# Fitting a nanobody to a plant glutaredoxin

This site on a glutaredoxin domain-containing protein from rosid plants poses a mixed chemical problem. Greasy leucine and isoleucine side chains lie beside a strand with exposed backbone, among glutamines, arginines and a glutamate. A binder has to cover the nonpolar surface while giving the polar groups partners to replace the water they lose.

Target sequence: MEKISNLLEDKPVVIFSRSSCCMSHTIKSLISGYGANPTVYELDEMSNGPEIERALVELGCKPTVPAVFIGQQLIGGANQLMSLQVRNQLASLLRRAGAIWI

Starting nanobody: DVQLVESGGGLVQPGGSLRLSCVASGFPMKLLLMGWVRQAPGKGLEWVSDINGKGVAEYADSVKGRFAISRDNAKNTLYLQMNRLKPEDTAVYYCARHSYVERDDLTRESNIAGQGTQVTVSS

The predicted pose of the binder on its target:
């Protein structure tokens, strides 16, 4: 758990993913479209990837990736992020986290 | 191992107050939207309140103005102050890890791992 907190430090938007995950590209593009600059960690390219994956499971992520954090808060995966988008709630969440300037 | 331990329930008269606590272990609460759901006898789960890691809270209309949610991230503990209790507040109250949805209606996914704490409001 401490390692996830360190990876979130000073980053308004963090996405944990695997390099083969096509949904991560969709999520990154959506967030970038608001003017945010998401940080993406590809767990299959990190030596501590399995440790991070276990921590995501303990936080309740199912599936474990993609896992999206905004303002150091777990939002969830693709379903939760898309639900926020459909309800027009994503922009305000990004703004409150300092991820966008308007 | 993830655990949520609720406490603070009891029997009170209408108009009374109770303060519920939930101690979490196995994960740091500060990363999650935390909240309370309740289940009245013979009914389904009802969302009560949630609070994000920065202290921003939301409430169901039925409890707004009477209940106050709070968290102490250093103690990994969630609280619910319940004032002006009514018989319809009688339920088992569960501490929950919620999926983030800033505006309600439907789809709060609640992850409940504890046994809950009984609140009974009876004249």
């Amino acid at each position: 758990m401490e390692k996830i907190s360190n990876l979130l430090e000073d980053k308004p938007v963090v996405i944990f993913s695997r390099s083969s995950c096509c949904m991560s590209h969709t999520i990154k593009s959506l967030i970038s479209g608001y003017g945010a600059n998401p940080t993406v960690y590809e767990l299959d390219e990190m030596s501590n990837g399995p440790e991070i994956e276990r921590a995501l499971v303990e936080l309740g992520c199912k599936p474990t990736v993609p896992a999206v954090f905004i303002g150091q808060q777990l939002i969830g995966g693709a379903n939760q992020l898309m639900s926020l988008q459909v309800r027009n709630q994503l922009a305000s969440l990004l703004r409150r986290a300092g991820a966008i300037w308007i | 191992d993830v655990q949520l331990v609720e406490s603070g329930g009891g029997l009170v008269q209408p108009g009374g107050s109770l303060r519920l606590s939930c101690v979490a272990s196995g994960f740091p609460m500060k990363l999650l939207l935390m909240g309370w759901v309740r289940q009245a006898p013979g009914k389904g789960l009802e969302w009560v309140s949630d609070i994000n890691g920065k202290g921003v809270a939301e409430y169901a209309d039925s409890v707004k103005g009477r209940f106050a949610i709070s968290r102490d991230n250093a103690k990994n503990t969630l609280y619910l102050q319940m004032n002006r209790l009514k018989p319809e507040d009688t339920a088992v109250y569960y501490c929950a890890r919620h999926s983030y949805v800033e505006r309600d209606d439907l789809t709060r996914e609640s992850n409940i791992a504890g046994q809950g704490t009984q609140v009974t409001v009876s004249s």

Every structure here, and every verdict on binding, is computed rather than measured. Numbering runs sequentially along each chain and follows no antibody scheme. Each variant is made from the best design so far, the incumbent, and compared with it. All swaps are in the binder.

## 1. Leu31 to Ile

Leu31 rests against target Leu59 and forms a backbone-to-backbone hydrogen bond with target Leu74. According to the structural model, swapping it for Ile decreases binding, so the starting design stays.

No reliable bound arrangement emerges. Ile is as large and greasy as Leu but branches closer to the backbone, which suggests that shape matters here.

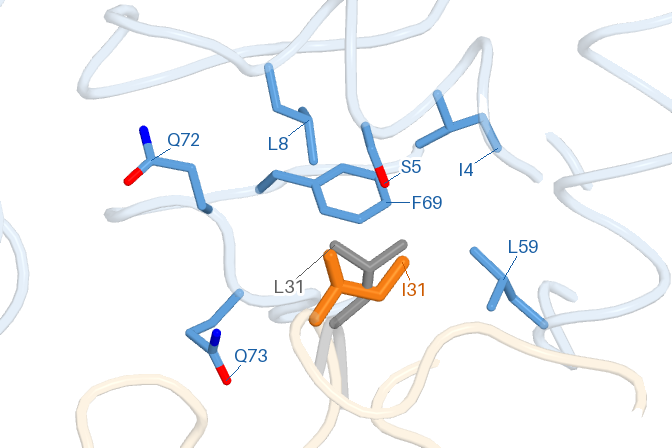
Leu31 to Ile, with the old side chain gray, the new one orange and target residues, including Leu59 and Phe69, blue. Throughout, dashed lines are the polar contacts of just the one model drawn; some don't hold up in repeat predictions, and the text doesn't count them.

## 2. Leu33 to Ser, Glu102 to Trp

Leu33 has no consistent partner. Glu102 lies against target Gln89, hydrogen-bonds to it through its backbone and forms a salt bridge with target Arg96. The prediction labels this pair affinity-neutral, and the incumbent stays.

Ser33 grazes target Gln73, Trp102 leans on target Leu84, and binder Asp104 gains a salt bridge with target Arg87. The new contacts may simply offset the lost ones.

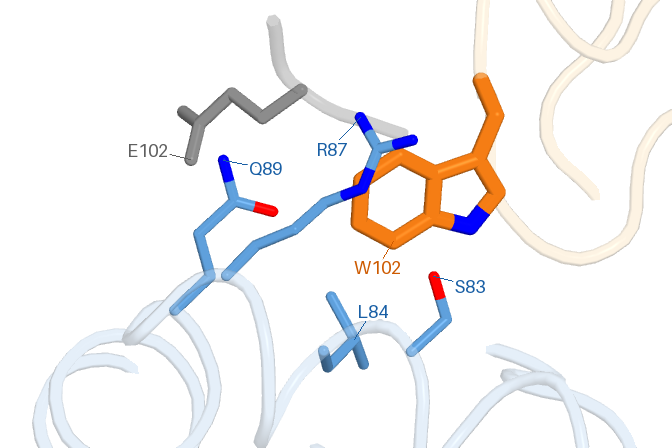
Glu102 to Trp near target Leu84, Arg87 and Gln89, with the old binder laid onto the new pose.

## 3. Gly53 to Leu

The backbone of Gly53 hydrogen-bonds to target Gln73. Putting Leu here probably impairs binding, and the swap is dropped.

The model cannot place this binder with confidence. A branched, greasy side chain may be a poor match for such polar surroundings.

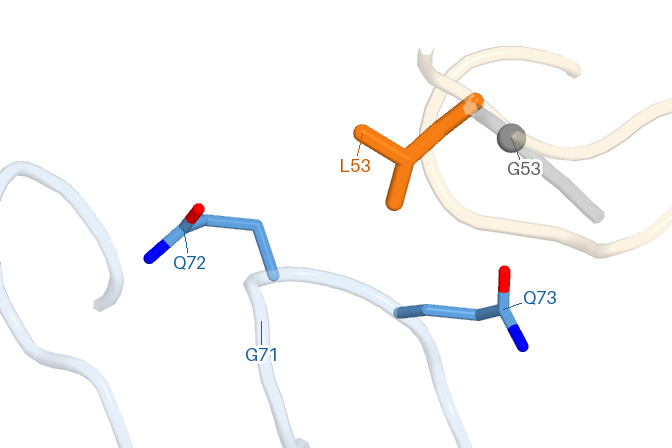
Gly53 to Leu beside target Gly71, Gln72 and Gln73.

## 4. Phe27 to Met, Leu31 to Phe, Leu33 to Thr

Phe27 skims target Met1, Glu58 and Leu59, Leu31 holds target Leu59 and Leu74, and Leu33 has no settled contact. Together the swaps are likely detrimental to binding, so the incumbent stands.

There is no dependable complex to inspect. Position 31 is a plausible cause, given variant 1, but its effect is not isolated.

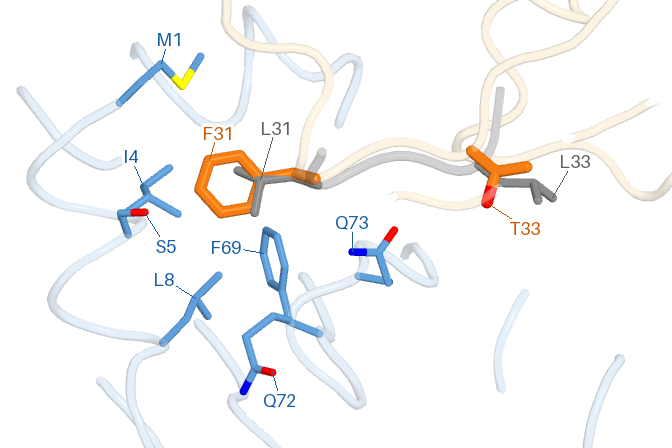
Leu31 to Phe and Leu33 to Thr, with target residues including Ile4, Leu8, Phe69 and Gln73.

## 5. Gly53 to Asn, Asp104 to Tyr

Gly53 offers only its backbone bond to target Gln73, and Asp104 has no regular partner. According to the prediction, this variant binds better than the incumbent, which it replaces.

Asn53 keeps the backbone bond, lies against target Gln73 and adds a hydrogen bond to the backbone of target Gly71. Tyr104 just brushes target Arg87. Meanwhile, binder Lys30 loses its bond to target Gln73, and binder Tyr100 its packing on target Ile75. Position 53 apparently has room for a side chain that can hydrogen-bond, as Leu cannot, though Tyr104 may share the credit.

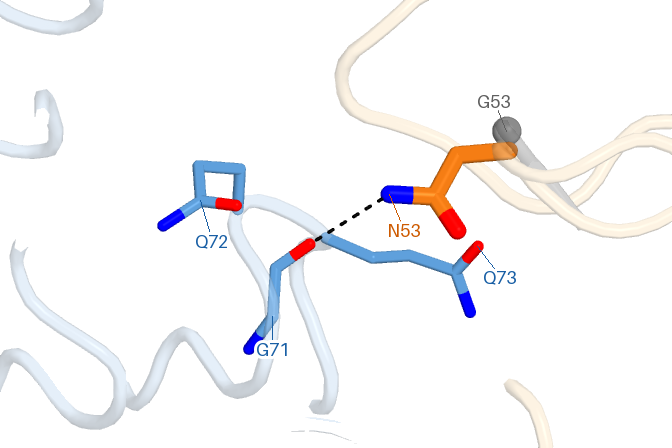
Gly53 to Asn beside target Gly71, Gln72 and Gln73.

## 6. Leu33 to Arg, Asn52 to Asp

Both old residues make only glancing contact with target Gln73. Following these swaps, the binder is expected to bind more tightly, and it becomes the incumbent.

Arg33 and Asp52 touch that glutamine just as lightly. The charges change, but the contacts do not explain the gain.

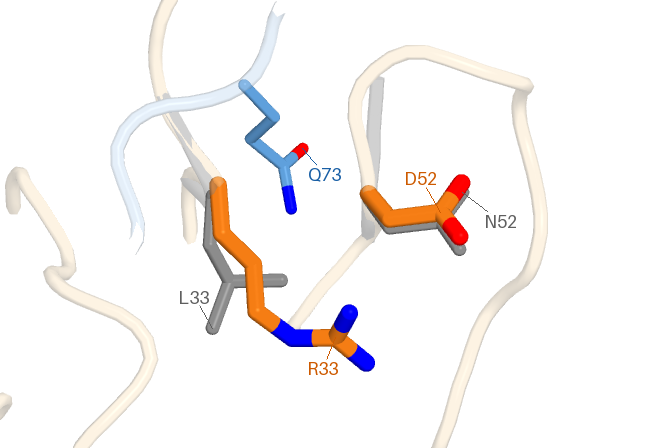
Asn52 to Asp and Leu33 to Arg around target Gln73.

## 7. Phe27 to Asp, Ser99 to Tyr

Phe27 grazes target Met1 and Leu59, while Ser99 grazes target Leu74, Ile75 and Gln80. In the structural model these swaps decrease binding, and neither is kept.

Tyr99 hydrogen-bonds to the backbone of target Leu59 and presses against target Gly60 and Leu74. Binder Tyr100 takes over from Val101 in packing against target Gln80. Asp27 sits loosely by target Met1, Glu58 and Leu59, where an acid near another acid may cost more than the new contacts return.

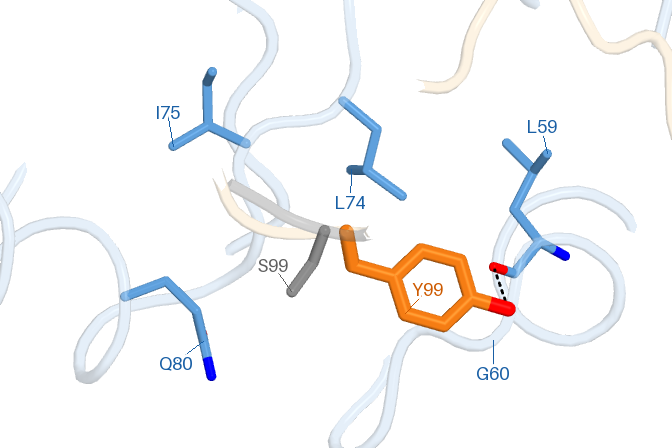
Ser99 to Tyr with target Leu59, Gly60, Leu74, Ile75 and Gln80.

## 8. Tyr100 to Arg, Val101 to Thr

Tyr100 sits against target Leu93, and Val101 against target Gln80. The computed verdict is affinity-reducing, and the incumbent remains.

Arg100 now meets target Leu84, Thr101 meets target Ser83, and binder Leu32 loses its packing on target Leu59. Arg100 also brings its positive charge close to target Arg96. Loss of the aromatic ring is a likely cost, perhaps compounded by repulsion.

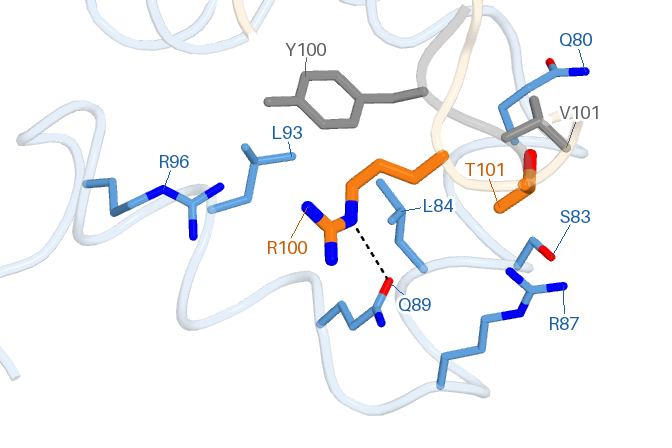
Tyr100 to Arg and Val101 to Thr, with target residues including Ser83, Leu84, Leu93 and Arg96.

## 9. Phe27 to Leu, Leu31 to Ser, Ser99 to Val

Phe27 and Ser99 touch the target only lightly, whereas Leu31 engages target Leu59 and Leu74. This variant is predicted to bind far worse than the incumbent and is set aside.

No trustworthy pose is found. Small, polar Ser presumably cannot replace leucine's nonpolar packing, although the other swaps may contribute.

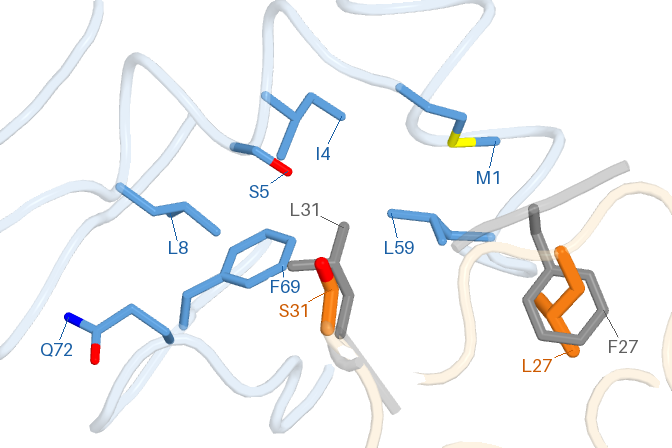
Leu31 to Ser and Phe27 to Leu, with target residues including Met1, Leu8, Leu59 and Phe69.

## 10. Arg33 to Leu, Glu102 to Asp, Asp105 to Val

Arg33 brushes target Gln73, and in this incumbent neither Glu102 nor Asp105 has a lasting contact. After these swaps the binder is expected to hold the target more tightly, and all three carry forward.

Leu33 also brushes target Gln73, Asp102 stays unengaged, and Val105 just reaches target Arg87. These faint contacts leave the improvement unexplained.

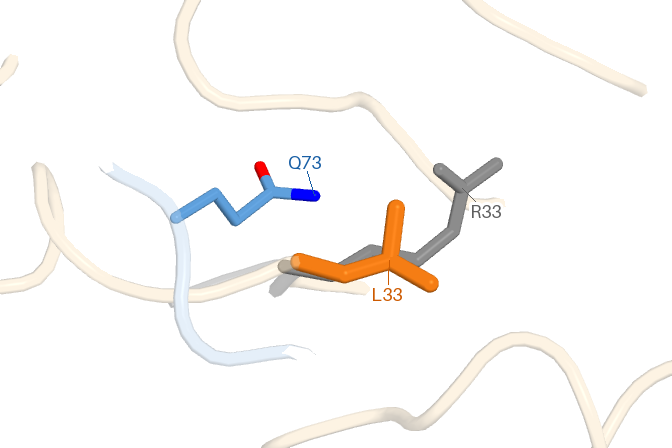
Arg33 to Leu beside target Gln73.

## 11. Leu33 to His, Tyr100 to Arg

Leu33 skims target Gln73. Tyr100 now hydrogen-bonds to that glutamine and rests on target Ile75 and Leu93. The pair of swaps probably impairs binding and is dropped.

His33 packs against target Gln73 and hydrogen-bonds to it, and binder His98 gains a bond to the backbone of target Leu59. Arg100, however, only grazes target Arg87. Both variants containing Arg100 lose ground, which suggests that the tyrosine is hard to do without, though neither tests this alone.

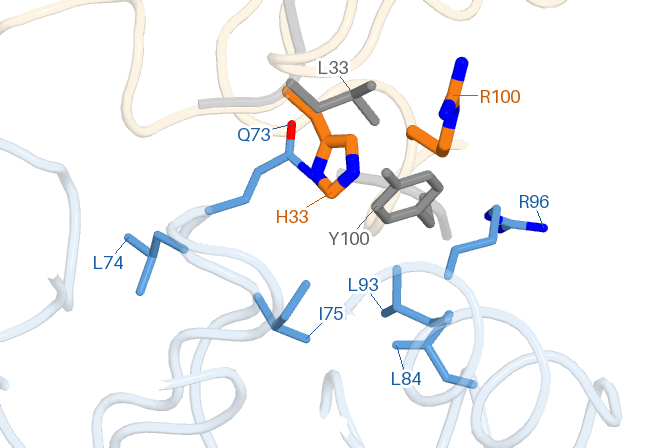
Tyr100 to Arg and Leu33 to His, with target residues including Gln73, Ile75, Leu93 and Arg96.

## 12. Leu32 to Phe, Asp52 to Tyr

Leu32 nestles against target Leu59 and Leu74, and Asp52 by now forms a salt bridge with target Arg96. These swaps are likely very detrimental to binding, so the incumbent stays.

Phe32 keeps only target Leu59. Tyr52 lies against target Leu93 and Arg96, with a hydrogen bond in place of the salt bridge. Binder Lys54 gains a bond to target Gln72, but binder Arg97 loses its bond to the backbone of target Glu58, and binder Tyr100 shifts from target Gln73 and Leu93 to Gly76 and Gln80. The lost charge pair and the added bulk may both be responsible.

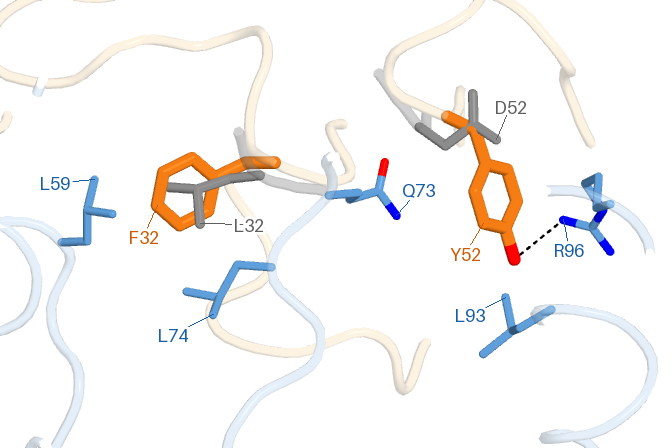
Leu32 to Phe and Asp52 to Tyr with target Leu59, Gln73, Leu74, Leu93 and Arg96.

## 13. Leu32 to Thr, Asn53 to Leu

Leu32 covers target Leu59 and Leu74, while Asn53 hydrogen-bonds to target Gly71 and Gln73. According to the prediction, this variant binds far worse than the incumbent, and it is discarded.

The model settles on no convincing complex. Leu53 cannot make a side-chain hydrogen bond, and Thr32 probably offers too little nonpolar surface.

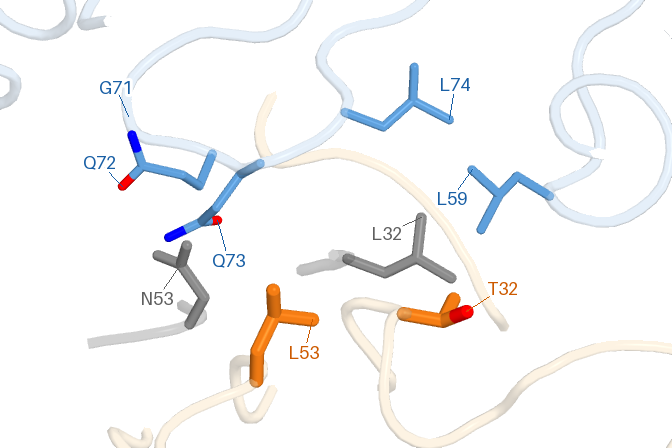
Asn53 to Leu and Leu32 to Thr with target Leu59 and Gly71 through Leu74.

## 14. Leu32 to Tyr

Here Leu32, the partner of target Leu59 and Leu74, changes alone. Following the swap, the binder is expected to bind less tightly, so Leu32 stays.

Tyr32 still rests on target Leu74 but trades packing on target Leu59 for a hydrogen bond to its backbone, while binder Pro28 picks up packing there. As in variant 12, binder Arg97 loses its bond to target Glu58. An aromatic ring at position 32 seems to disturb the neighboring fit.

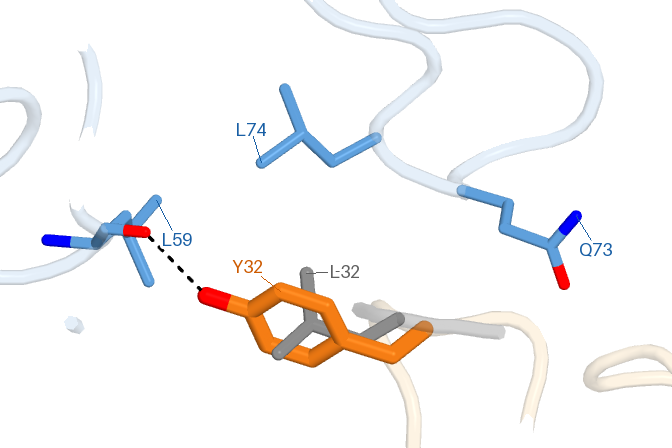
Leu32 to Tyr with target Leu59, Gln73 and Leu74.

## 15. Asp52 to Glu

Asp52 pairs its charge with target Arg96. According to the structural model, Glu here increases binding, and this variant becomes the incumbent.

Glu52 keeps the salt bridge, and binder Lys54 gains a hydrogen bond to target Gln72. The extra methylene may let the charges meet while the loop sits more comfortably against the target.

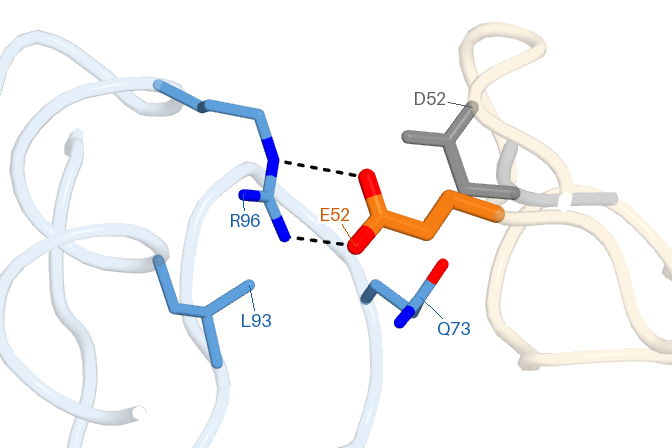
Asp52 to Glu with target Gln73, Leu93 and Arg96.

## 16. Leu31 to Ile, Leu33 to Asn

Leu31 still contacts target Leu59 and the backbone of target Leu74, and Leu33 grazes target Gln73. The prediction marks this pair as strongly affinity-reducing, and neither swap is kept.

Ile31 retains leucine's contacts and adds target Phe69, while Asn33 remains marginal. Binder Val101 gains packing on target Ser83, and binder Tyr104 loses a hydrogen bond it had acquired to target Gln89. These changes hardly explain so large a drop, but its direction agrees with variant 1.

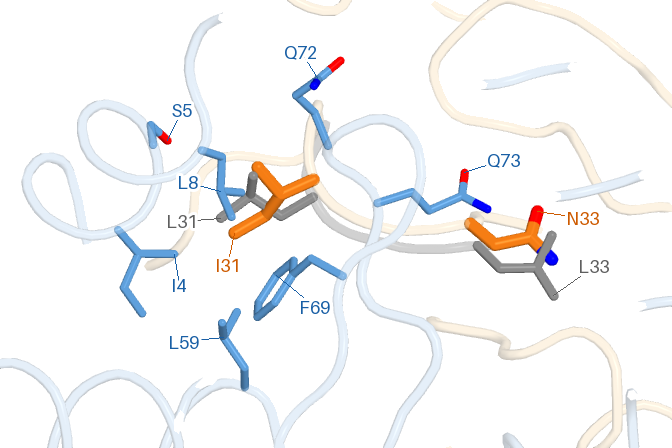
Leu31 to Ile and Leu33 to Asn, with target residues including Leu59, Phe69 and Gln73.

## 17. Gly26 to Ser, Leu31 to Trp, Tyr100 to Phe

Gly26 skims target Met1 and Glu58, and Leu31 holds target Leu59 and Leu74. Tyr100 hydrogen-bonds to target Gln73 and covers target Ile75, Leu84 and Leu93. These swaps probably impair binding severely, and the incumbent stays.

Ser26 has no stable contact. Trp31 keeps the backbone bond and spreads over target Met1, Ile4, Ser5, Leu8, Leu59 and Phe69. Phe100 lies against target Gln73, Ile75 and Leu93 but has no hydroxyl for hydrogen bonding. Binder Val101 again gains target Ser83, and binder Tyr104 again loses its bond to target Gln89. The broad reach of Trp may reflect crowding, and the lost hydrogen bonds may add to the cost.

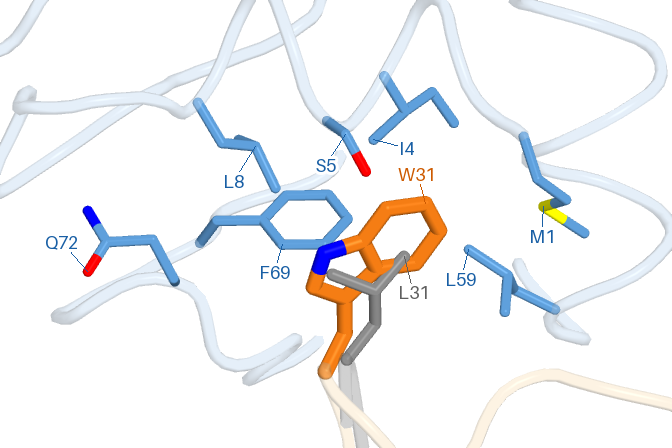
Leu31 to Trp, with target residues including Met1, Ile4, Ser5, Leu8, Leu59 and Phe69.

## The best design and what the target wants

Variant 15 is the best overall and is predicted to bind far better than the start. It differs by Asn52 to Glu, Gly53 to Asn, Glu102 to Asp, Asp104 to Tyr and Asp105 to Val, and its interface is modelled with confidence.

Final sequence: DVQLVESGGGLVQPGGSLRLSCVASGFPMKLLLMGWVRQAPGKGLEWVSDIENKGVAEYADSVKGRFAISRDNAKNTLYLQMNRLKPEDTAVYYCARHSYVDRYVLTRESNIAGQGTQVTVSS

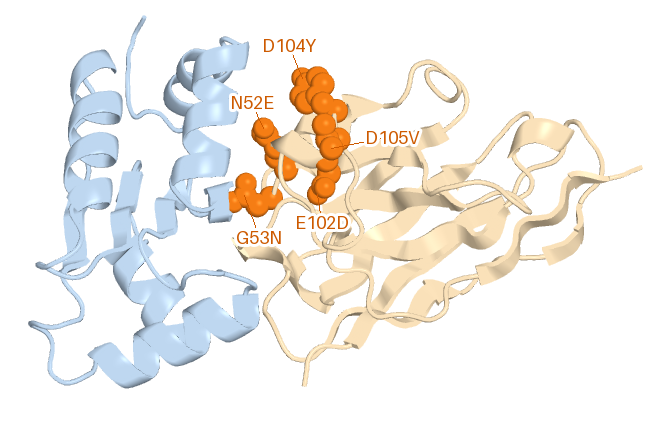
The final complex, with the target pale blue, the binder pale orange and side chains that differ from the start as orange spheres.

On the nonpolar patch around target Leu59 and Leu74, the predictions favor leucine at binder positions 31 and 32. These are supported by binder Pro28 on target Met1 and binder Arg97 bonded to the backbone of target Glu58. At position 100 they favor tyrosine, which covers target Ile75, Leu84 and Leu93 while hydrogen-bonding to target Gln73.

For the polar groups, the predictions favor an acid at binder position 52, preferably Glu, facing target Arg96. They also favor a small amide at 53 to meet the backbone of target Gly71 and Gln72. Binder Lys54 bonds to target Gln72, and binder Tyr104 lies on target Arg87 and bonds to target Gln89.

The predictions argue against reshaping Leu31, placing an aromatic ring at 32 or putting Leu at 53. With less certainty, because these swaps never come alone, they also disfavor Arg at 100 and losing the acid at 52. Extra contacts are a poor guide in themselves, since several variants gain them and are still predicted to bind worse.